The target was a DUF7674 domain-containing protein from Paenibacillus, with the sequence: MTHLQEEWEHLMLARLEDRFPVFDHVYELDDDLVYVRYGGFGSFVQAVIHLATHGSEIEDSLHIQIIKSAYTDRRRLEQELRRIFQFVEELFQDSDERTRDILNCCIFEALMGSKTAEKVLFQYVSAEIAAYYKSIHW

The starting binder was an antibody Fv, with these heavy and light variable domains: VH: EVQLVESGGGLVQPGGSLRLSCAASGFEVLFYRMHWVRQAPGKGLEWVAAINSLKGETYYADSVKGRFTISADTSKNTAYLQMNSLRAEDTAVYYCSRLGSRRGLDVWGQGTLVTVSS VL: DIQMTQSPSSLSASVGDRVTITCRASQDIRNRLAWYQQKPGKAPKLLIYSRYYLESGVPSRFSGSRSGTDFTLTISSLQPEDFATYYCQQYLSYPFTFGQGTKVEIK

Computed backbone of the complex, before any changes:
Amino acid sequence: MTHLQEEWEHLMLARLEDRFPVFDHVYELDDDLVYVRYGGFGSFVQAVIHLATHGSEIEDSLHIQIIKSAYTDRRRLEQELRRIFQFVEELFQDSDERTRDILNCCIFEALMGSKTAEKVLFQYVSAEIAAYYKSIHW
Amino acid sequence: EVQLVESGGGLVQPGGSLRLSCAASGFEVLFYRMHWVRQAPGKGLEWVAAINSLKGETYYADSVKGRFTISADTSKNTAYLQMNSLRAEDTAVYYCSRLGSRRGLDVWGQGTLVTVSS
Amino acid sequence: DIQMTQSPSSLSASVGDRVTITCRASQDIRNRLAWYQQKPGKAPKLLIYSRYYLESGVPSRFSGSRSGTDFTLTISSLQPEDFATYYCQQYLSYPFTFGQGTKVEIK
């Protein structure tokens, strides 16, 4: 339990590490708790989607201000969305049920309740992932 | 390939100034905290300065505050260390390094020697 | 400021020996402790981060551990390429601080 669980946690953290540098800087979390880190990533995904769909008129938290400064042009935003949903695809293809739980509770749940965010999700993910999302959130 | 290359070291008199450069490739300095670490001849490692360009934050060791300024030019993908009012004890090899997300200083340059001598 | 007290400052060992280096933080640094290896004339190289995770390409004979504010680097069977100086470093809070180093020499 201890070493096998710790190895899974390390691999999950490593999977995210340095893959999204803006996320790493905006959400500088001081602990190595997998659910805390991926919860923060879900918030980051939500913020990138919001910026991509509402532009610069959204209300500026400190996190949003930092994200705006990193994504000053539309191509960077679209590239980041592609990277985000490629990562979602990778998590979905992992057969480990703990990894699937992270995807559900930390990423999909951050998008739940926003029709705009769900439209973007469905635009970027496979039909299989869209069907899965609907089976657990609708 | 991720690389850091320092330049700008040399011989300088006490009270003089020098600017070190750290050219990065394989990643963007905008998105990483960049660090300077120095090592005096025969001595250990001493952390000097850091910059977070995305947040606009800089940090300095007490031994260099008010004399050294770290900066970055994100369009040139380069970090800098402006060293003023140099002293003999500033003589060292100066390394540029990158702070990984939850990893320590994961990428290092090969260093540039600064010698402060009359 | 967080002081890192590293011991021993030097040691002599033979190939195949088990080597242990310790590092104590003056206050809680959580898991934000890294170990570096430096060979003469070279830049330091990250070995271990977050107290015991191996950087990519580092041999499994290297391991790290933590007990409170005490951290340990262990080389289970010393190899010829392991004769170097080793540094610990806290990276929780600025200013970041290094231990004074441990030189591992051939007996």

Residues are numbered sequentially along each chain; H: and L: mark the antibody's heavy and light chains, and unprefixed residues belong to the target. All structures and outcomes were computed, with the effect of each substitution inferred from predictions rather than measured.

The site was largely helical and rich in acidic residues. In the starting model, CDR-H3 lay against Leu13, Glu17, Asp18 and Asp24, while CDR-H1 and CDR-H2 covered a more hydrophobic patch around Pro21, Val22, Ile66 and Ala70. The light chain met Glu6 and His10 and reached a loop running from Glu28 to Asp32. Each trial was made from, and compared with, the best design so far, called the parent.

In trial 1, H:Arg103Asn in CDR-H3 ranked lower than the starting design. The arginine had packed against Glu17 and formed a salt bridge with Asp18. Asparagine is shorter and uncharged, so it probably could not serve this acidic pair. The variant could not be placed reliably on the target, and arginine was kept.

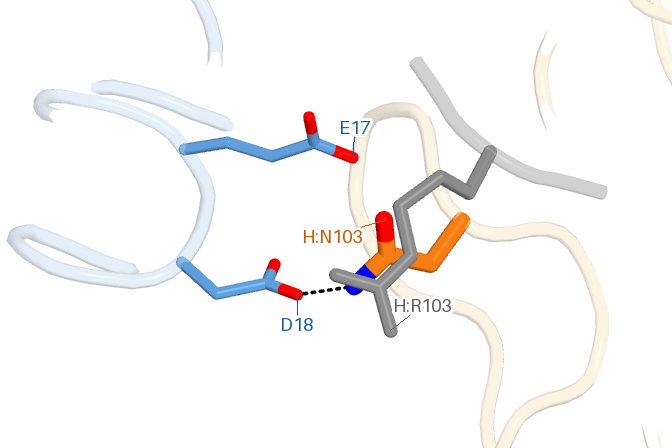
H:Arg103Asn beside Glu17 and Asp18, with the old side chain gray, the new one orange and target residues blue. Throughout, dashed lines are the polar contacts of just the one model drawn; the text goes by what most predictions agree on, which may be fewer bonds.

Trial 2, H:Arg102Leu, was predicted to strengthen binding. This CDR-H3 arginine had hydrogen-bonded to His10, packed against Leu13 and Glu17, and formed a salt bridge with Glu17. Leucine instead packed against Leu13 and Ala14 and made a backbone hydrogen bond to Glu17. Elsewhere, H:Arg33 gained a salt bridge with Asp24, and H:Ser101 exchanged packing on Asp24 for backbone hydrogen bonds to Glu17 and Asp24. A nonpolar side chain apparently suited this stretch of helix, even at the cost of a charge pair. The variant became the parent.

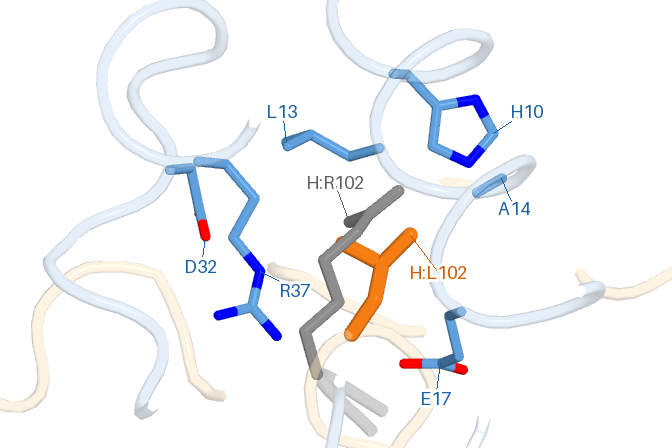
H:Arg102Leu near His10, Leu13, Ala14 and Glu17.

In trial 3, H:Gly100Asp was predicted to destabilize the complex severely. The glycine, also in CDR-H3, had only grazed Glu17 and Asp24. Although the new model was too uncertain to show contacts, a carboxylate beside these two acids would be expected to repel them. The substitution was discarded.

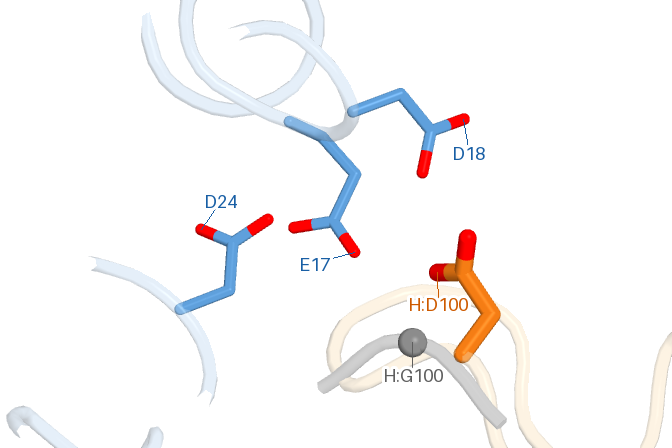
H:Gly100Asp with Glu17, Asp18 and Asp24.

L:Tyr53Asn, in trial 4, was far inferior by the score and was rejected. In CDR-L2, the tyrosine had packed against His10 and hydrogen-bonded to the backbone of Glu6. The variant had no dependable binding mode. Asparagine can form hydrogen bonds, but it probably lacked the reach and broad ring surface needed here.

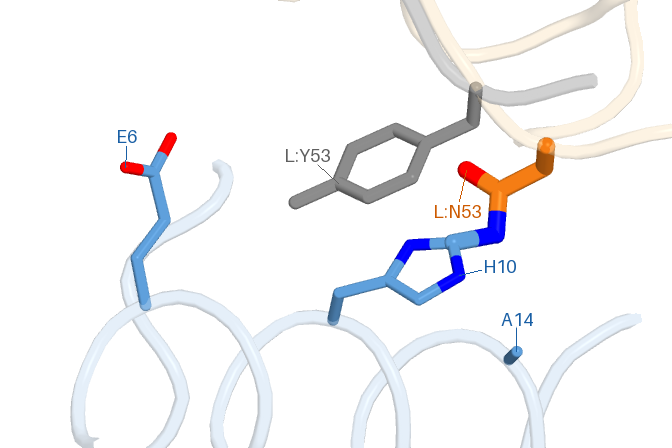
L:Tyr53Asn near Glu6, His10 and Ala14.

Trial 5 tested L:Tyr52Trp, which left the ranking essentially unchanged. This CDR-L2 tyrosine had both packed against Glu6 and hydrogen-bonded to it; tryptophan preserved only the packing. The hydrogen bond therefore seemed dispensable, at least with a larger ring in place. The parent was retained.

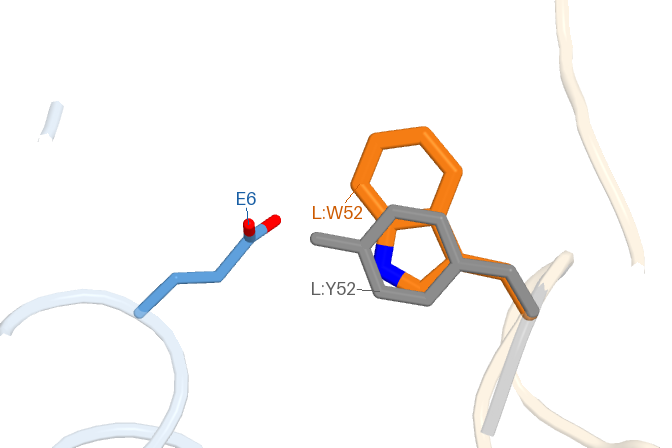
L:Tyr52Trp beside Glu6.

Trial 6 combined H:Arg33Tyr in CDR-H1 with L:Asn31Tyr in CDR-L1, and the pair ranked about level with the parent. H:Arg33 had formed a salt bridge with Asp24 and met His25 through packing and a backbone hydrogen bond. Its replacement packed against His25 and Glu28 and hydrogen-bonded to Glu28. Where L:Asn31 had brushed Asp32, tyrosine packed against Leu29, Asp31 and Asp32, and H:Leu54 also gained contact with Ile66. The added packing may have offset the lost salt bridge, but the two effects could not be separated. Neither substitution was carried forward.

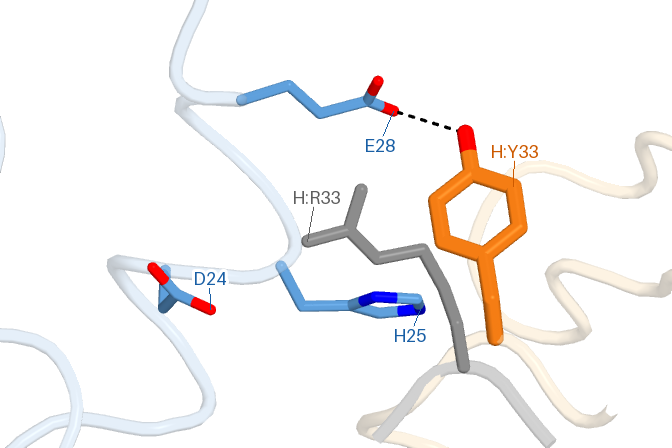
H:Arg33Tyr with Asp24, His25 and Glu28.

In trial 7, H:Arg103Lys was predicted to weaken binding greatly. The parent's arginine formed salt bridges with both Glu17 and Asp18, and also met Glu17 through packing and a backbone hydrogen bond. Lysine conserved the charge, yet gave no reliable pose. Together with the asparagine result, this suggested a need for the guanidinium group, whose broad, flat head can engage two carboxylates at once. Arginine stayed.

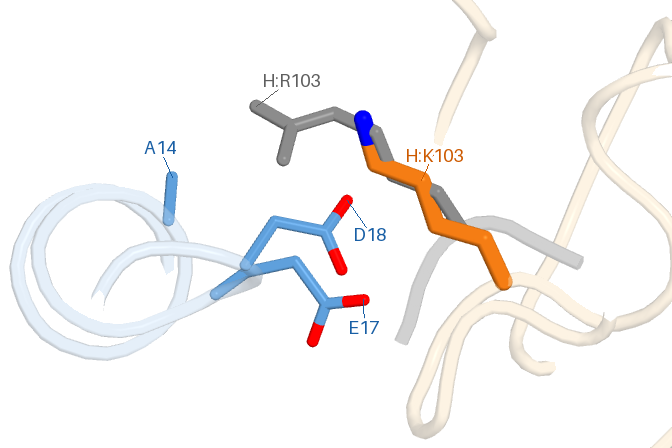
H:Arg103Lys near Ala14, Glu17 and Asp18.

The pairing of H:Leu54Phe and L:Tyr53Leu in trial 8 ranked far lower and was dropped. H:Leu54, in CDR-H2, had packed against Val22 and Ala70, while L:Tyr53 had contacted His10 and the Glu6 backbone. The variant's position on the target was uncertain. Phenylalanine may have been too bulky for the hydrophobic patch, and leucine lacked the tyrosine's ring and hydroxyl, but either change could have caused the decline.

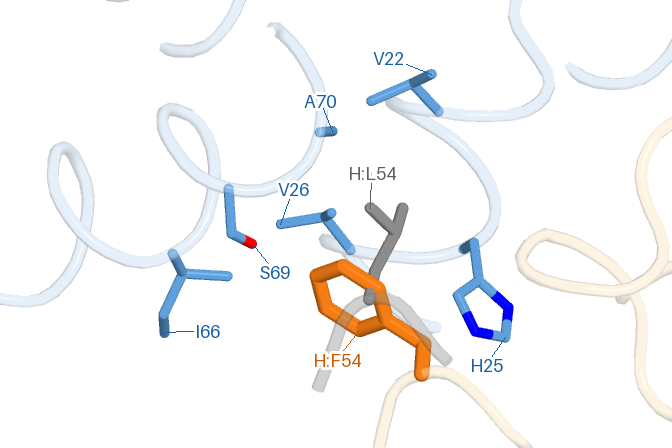
H:Leu54Phe among Val22, His25, Val26, Ile66, Ser69 and Ala70.

Trial 9 joined H:Leu54Pro to H:Ser101Gly and proved much inferior by the score. The leucine had rested on Val22 and Ala70. The serine had made backbone hydrogen bonds to Glu17 and Asp24, hydrogen-bonded to Asp24 through its side chain, and packed against Leu29. No trustworthy pose emerged. Proline restricts a backbone, whereas glycine loosens it and offers no hydroxyl, so either loop might have been disturbed. Both substitutions were discarded.

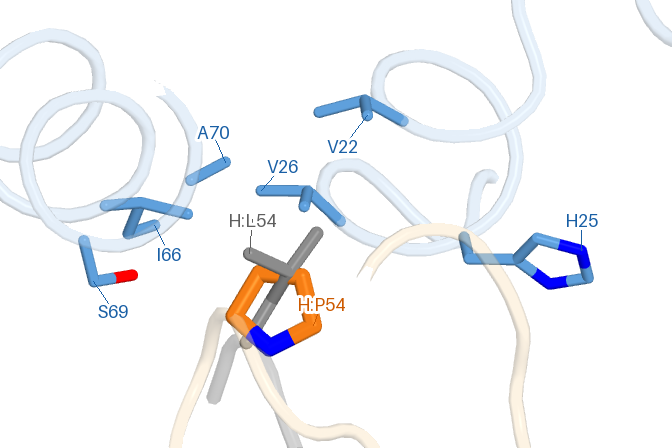
H:Leu54Pro near Val22, His25, Val26 and Ala70.

In trial 10, H:Lys55His in CDR-H2 was predicted to weaken binding. Lysine had packed against Val26 and Ile66 and formed a salt bridge with Glu28. Histidine kept the Ile66 contact and hydrogen-bonded to the His25 backbone, while L:Arg30 gained a salt bridge with Asp30. These gains apparently did not repay the loss of a long, charged side chain that could reach both Val26 and Glu28. Lysine was kept.

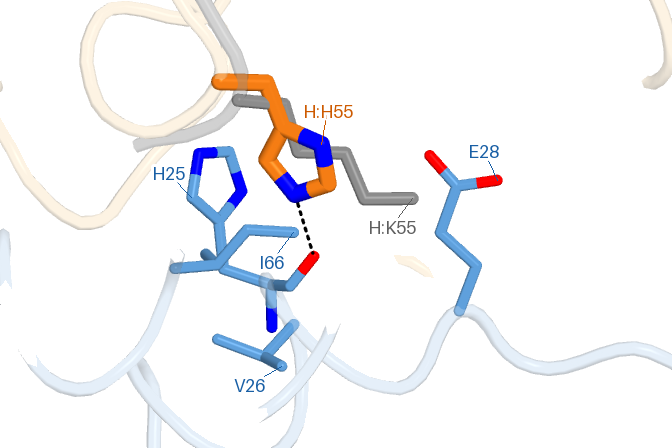
H:Lys55His with His25, Val26, Glu28 and Ile66.

Trial 11, H:Gly100Leu, was predicted to stabilize the complex substantially. Where glycine had hardly reached Glu17 and Asp24, leucine packed against Glu17, although H:Arg103 lost its own packing on that residue. The methylene groups of a glutamate offer a nonpolar surface, and leucine probably filled the space beside them without the repulsion expected of aspartate. It may also have stiffened CDR-H3. This variant became the parent.

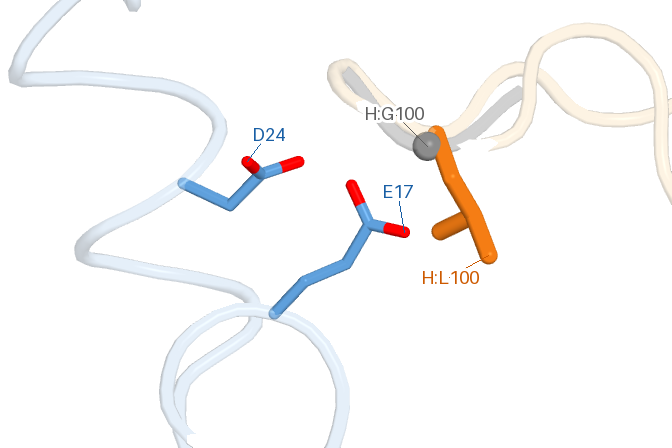
H:Gly100Leu beside Glu17 and Asp24.

H:Leu54Ser, in trial 12, ranked far below the new parent and was rejected. Leucine had packed against Val22, His25, Val26 and Ala70, whereas serine made only a hydrogen bond to His25. H:Phe31 also lost its packing on Pro21, though H:Arg33 gained packing on Glu28. Unlike the paired trials, this one isolated position 54, and it suggested that a small polar group could not replace leucine's fit against the hydrophobic patch.

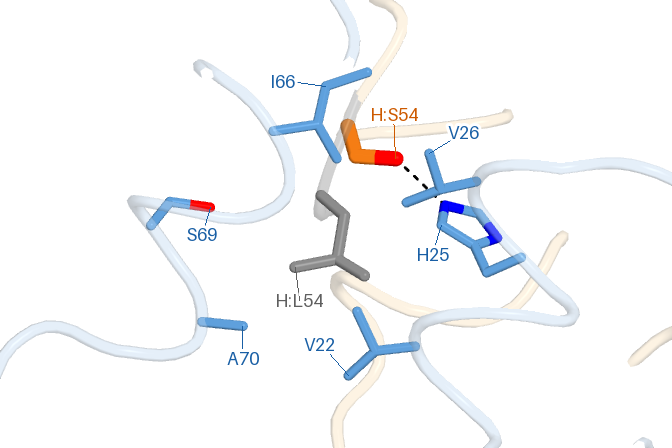
H:Leu54Ser among Val22, His25, Val26 and Ala70.

Trial 13 combined H:Phe31Glu in CDR-H1 with H:Asn52Ser in CDR-H2, and the result was superior by the score. Glutamate preserved the phenylalanine's packing on Pro21 and Val22 and its backbone hydrogen bond to His25, but lost contact with Ala70. Serine hydrogen-bonded to His25, which asparagine had only skimmed. That bond may have helped, and the aromatic ring was evidently not essential, but neither substitution could be credited alone. Both passed into the new parent.

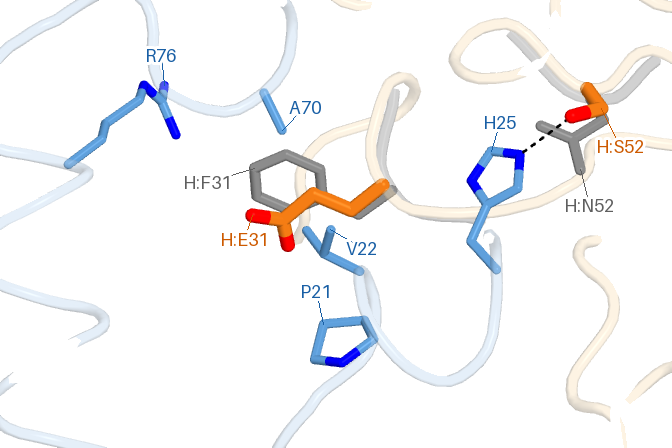
H:Phe31Glu and H:Asn52Ser with Pro21, Val22, His25, Ala70 and Arg76.

In trial 14, L:Arg32Lys in CDR-L1 made no appreciable difference to predicted binding. Arginine had packed against Leu29 and formed a salt bridge with Asp32; lysine scarcely met either. H:Ser101 also lost contact with Leu29, and L:Arg51 its salt bridge with Glu6. In possible compensation, H:Arg33 paired with Glu28, L:Arg30 packed against Asp30, L:Ser50 hydrogen-bonded to Asp32, and H:Glu57 no longer lay close to the like-charged Glu28. The acidic loop seemed to accept alternative contacts, and the parent was retained.

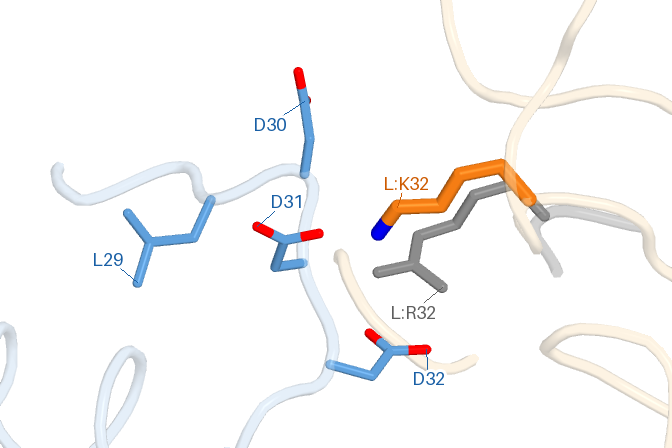
L:Arg32Lys beside Leu29, Asp30, Asp31 and Asp32.

Trial 15 paired H:Tyr32Phe in CDR-H1 with L:Tyr53Lys and was predicted to weaken binding sharply. The new side chains still packed against Pro21 and His10, respectively, so the direct contacts did not explain the loss. Elsewhere, H:Arg33 shifted from Asp24 to Glu28 and the His25 backbone, H:Leu30 lost its backbone hydrogen bond to His25, and H:Glu31 gained a salt bridge with Arg76. The earlier asparagine result made L:Tyr53Lys a plausible cause, without clearing H:Tyr32Phe. Neither was kept.

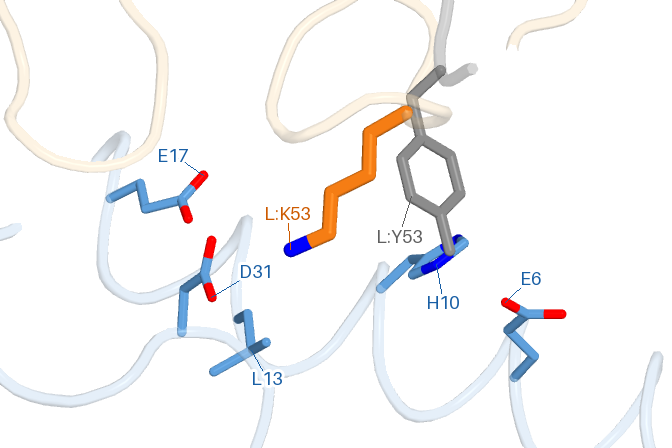
L:Tyr53Lys near Glu6, His10, Leu13, Glu17 and Asp31.

In trial 16, the framework substitution L:Tyr49Leu ranked far lower. Tyrosine had packed against His10 and hydrogen-bonded to it, whereas leucine made no consistent target contact. Again H:Arg33 left Asp24 for Glu28 and H:Leu30 lost its bond to His25, while H:Leu102 and L:Arg30 gained packing on Glu17 and Asp30, respectively. The tyrosine's ring and hydroxyl may thus have helped position the whole Fv. The parent stood.

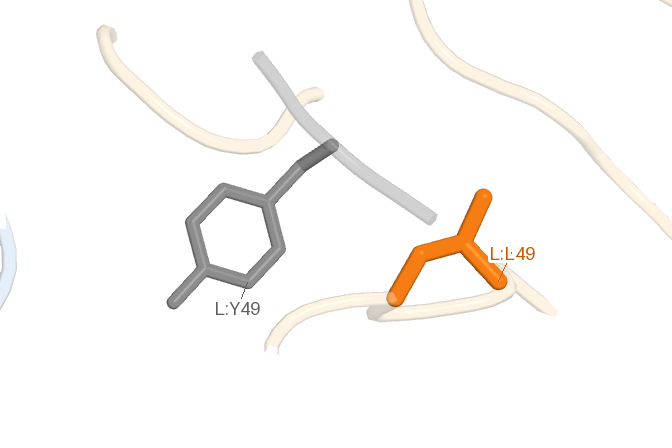
L:Tyr49Leu, with the old binder superimposed on the new pose and no target residue near enough to be drawn.

The best design overall was that of trial 13, carrying H:Phe31Glu, H:Asn52Ser, H:Gly100Leu and H:Arg102Leu. It ranked far higher than the start and had a confidently predicted interface. Its sequence was: VH: EVQLVESGGGLVQPGGSLRLSCAASGFEVLEYRMHWVRQAPGKGLEWVAAISSLKGETYYADSVKGRFTISADTSKNTAYLQMNSLRAEDTAVYYCSRLLSLRGLDVWGQGTLVTVSS VL: DIQMTQSPSSLSASVGDRVTITCRASQDIRNRLAWYQQKPGKAPKLLIYSRYYLESGVPSRFSGSRSGTDFTLTISSLQPEDFATYYCQQYLSYPFTFGQGTKVEIK

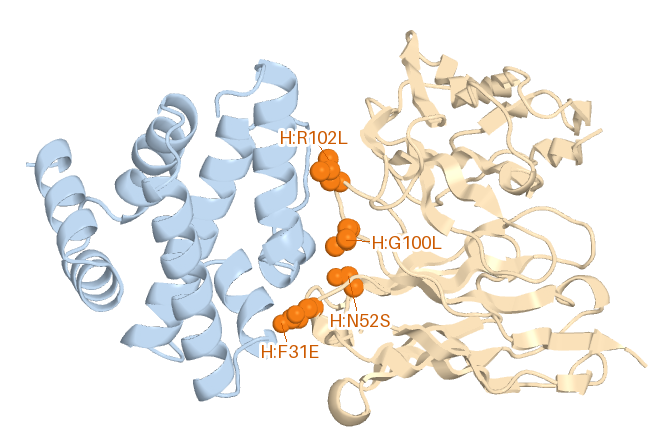
The whole final complex, with the target pale blue, the binder pale orange and side chains that differ from the start shown as orange spheres.

For this acidic target, the predictions favored a mixture of nonpolar packing and precisely placed positive charge. CDR-H3 did best with H:Leu100 against Glu17, H:Leu102 against Leu13 and Ala14, and H:Arg103 bridging Glu17 and Asp18. The patch around Val22, Val26 and Ala70 favored the aliphatic H:Leu54, with H:Lys55 reaching Glu28 nearby, and His10 favored the aromatic pair L:Tyr49 and L:Tyr53. H:Glu31 and H:Ser52 were favored together beside His25, while H:Ser101 and H:Arg33 held Asp24, though none of these was tested alone. L:Tyr52 tolerated another aromatic residue and L:Arg32 another basic one. The predictions argued against an acid at H:100, a small polar residue at H:54, histidine at H:55, nonaromatic replacements for the tyrosines on His10, and substitution of H:Arg103, even by lysine.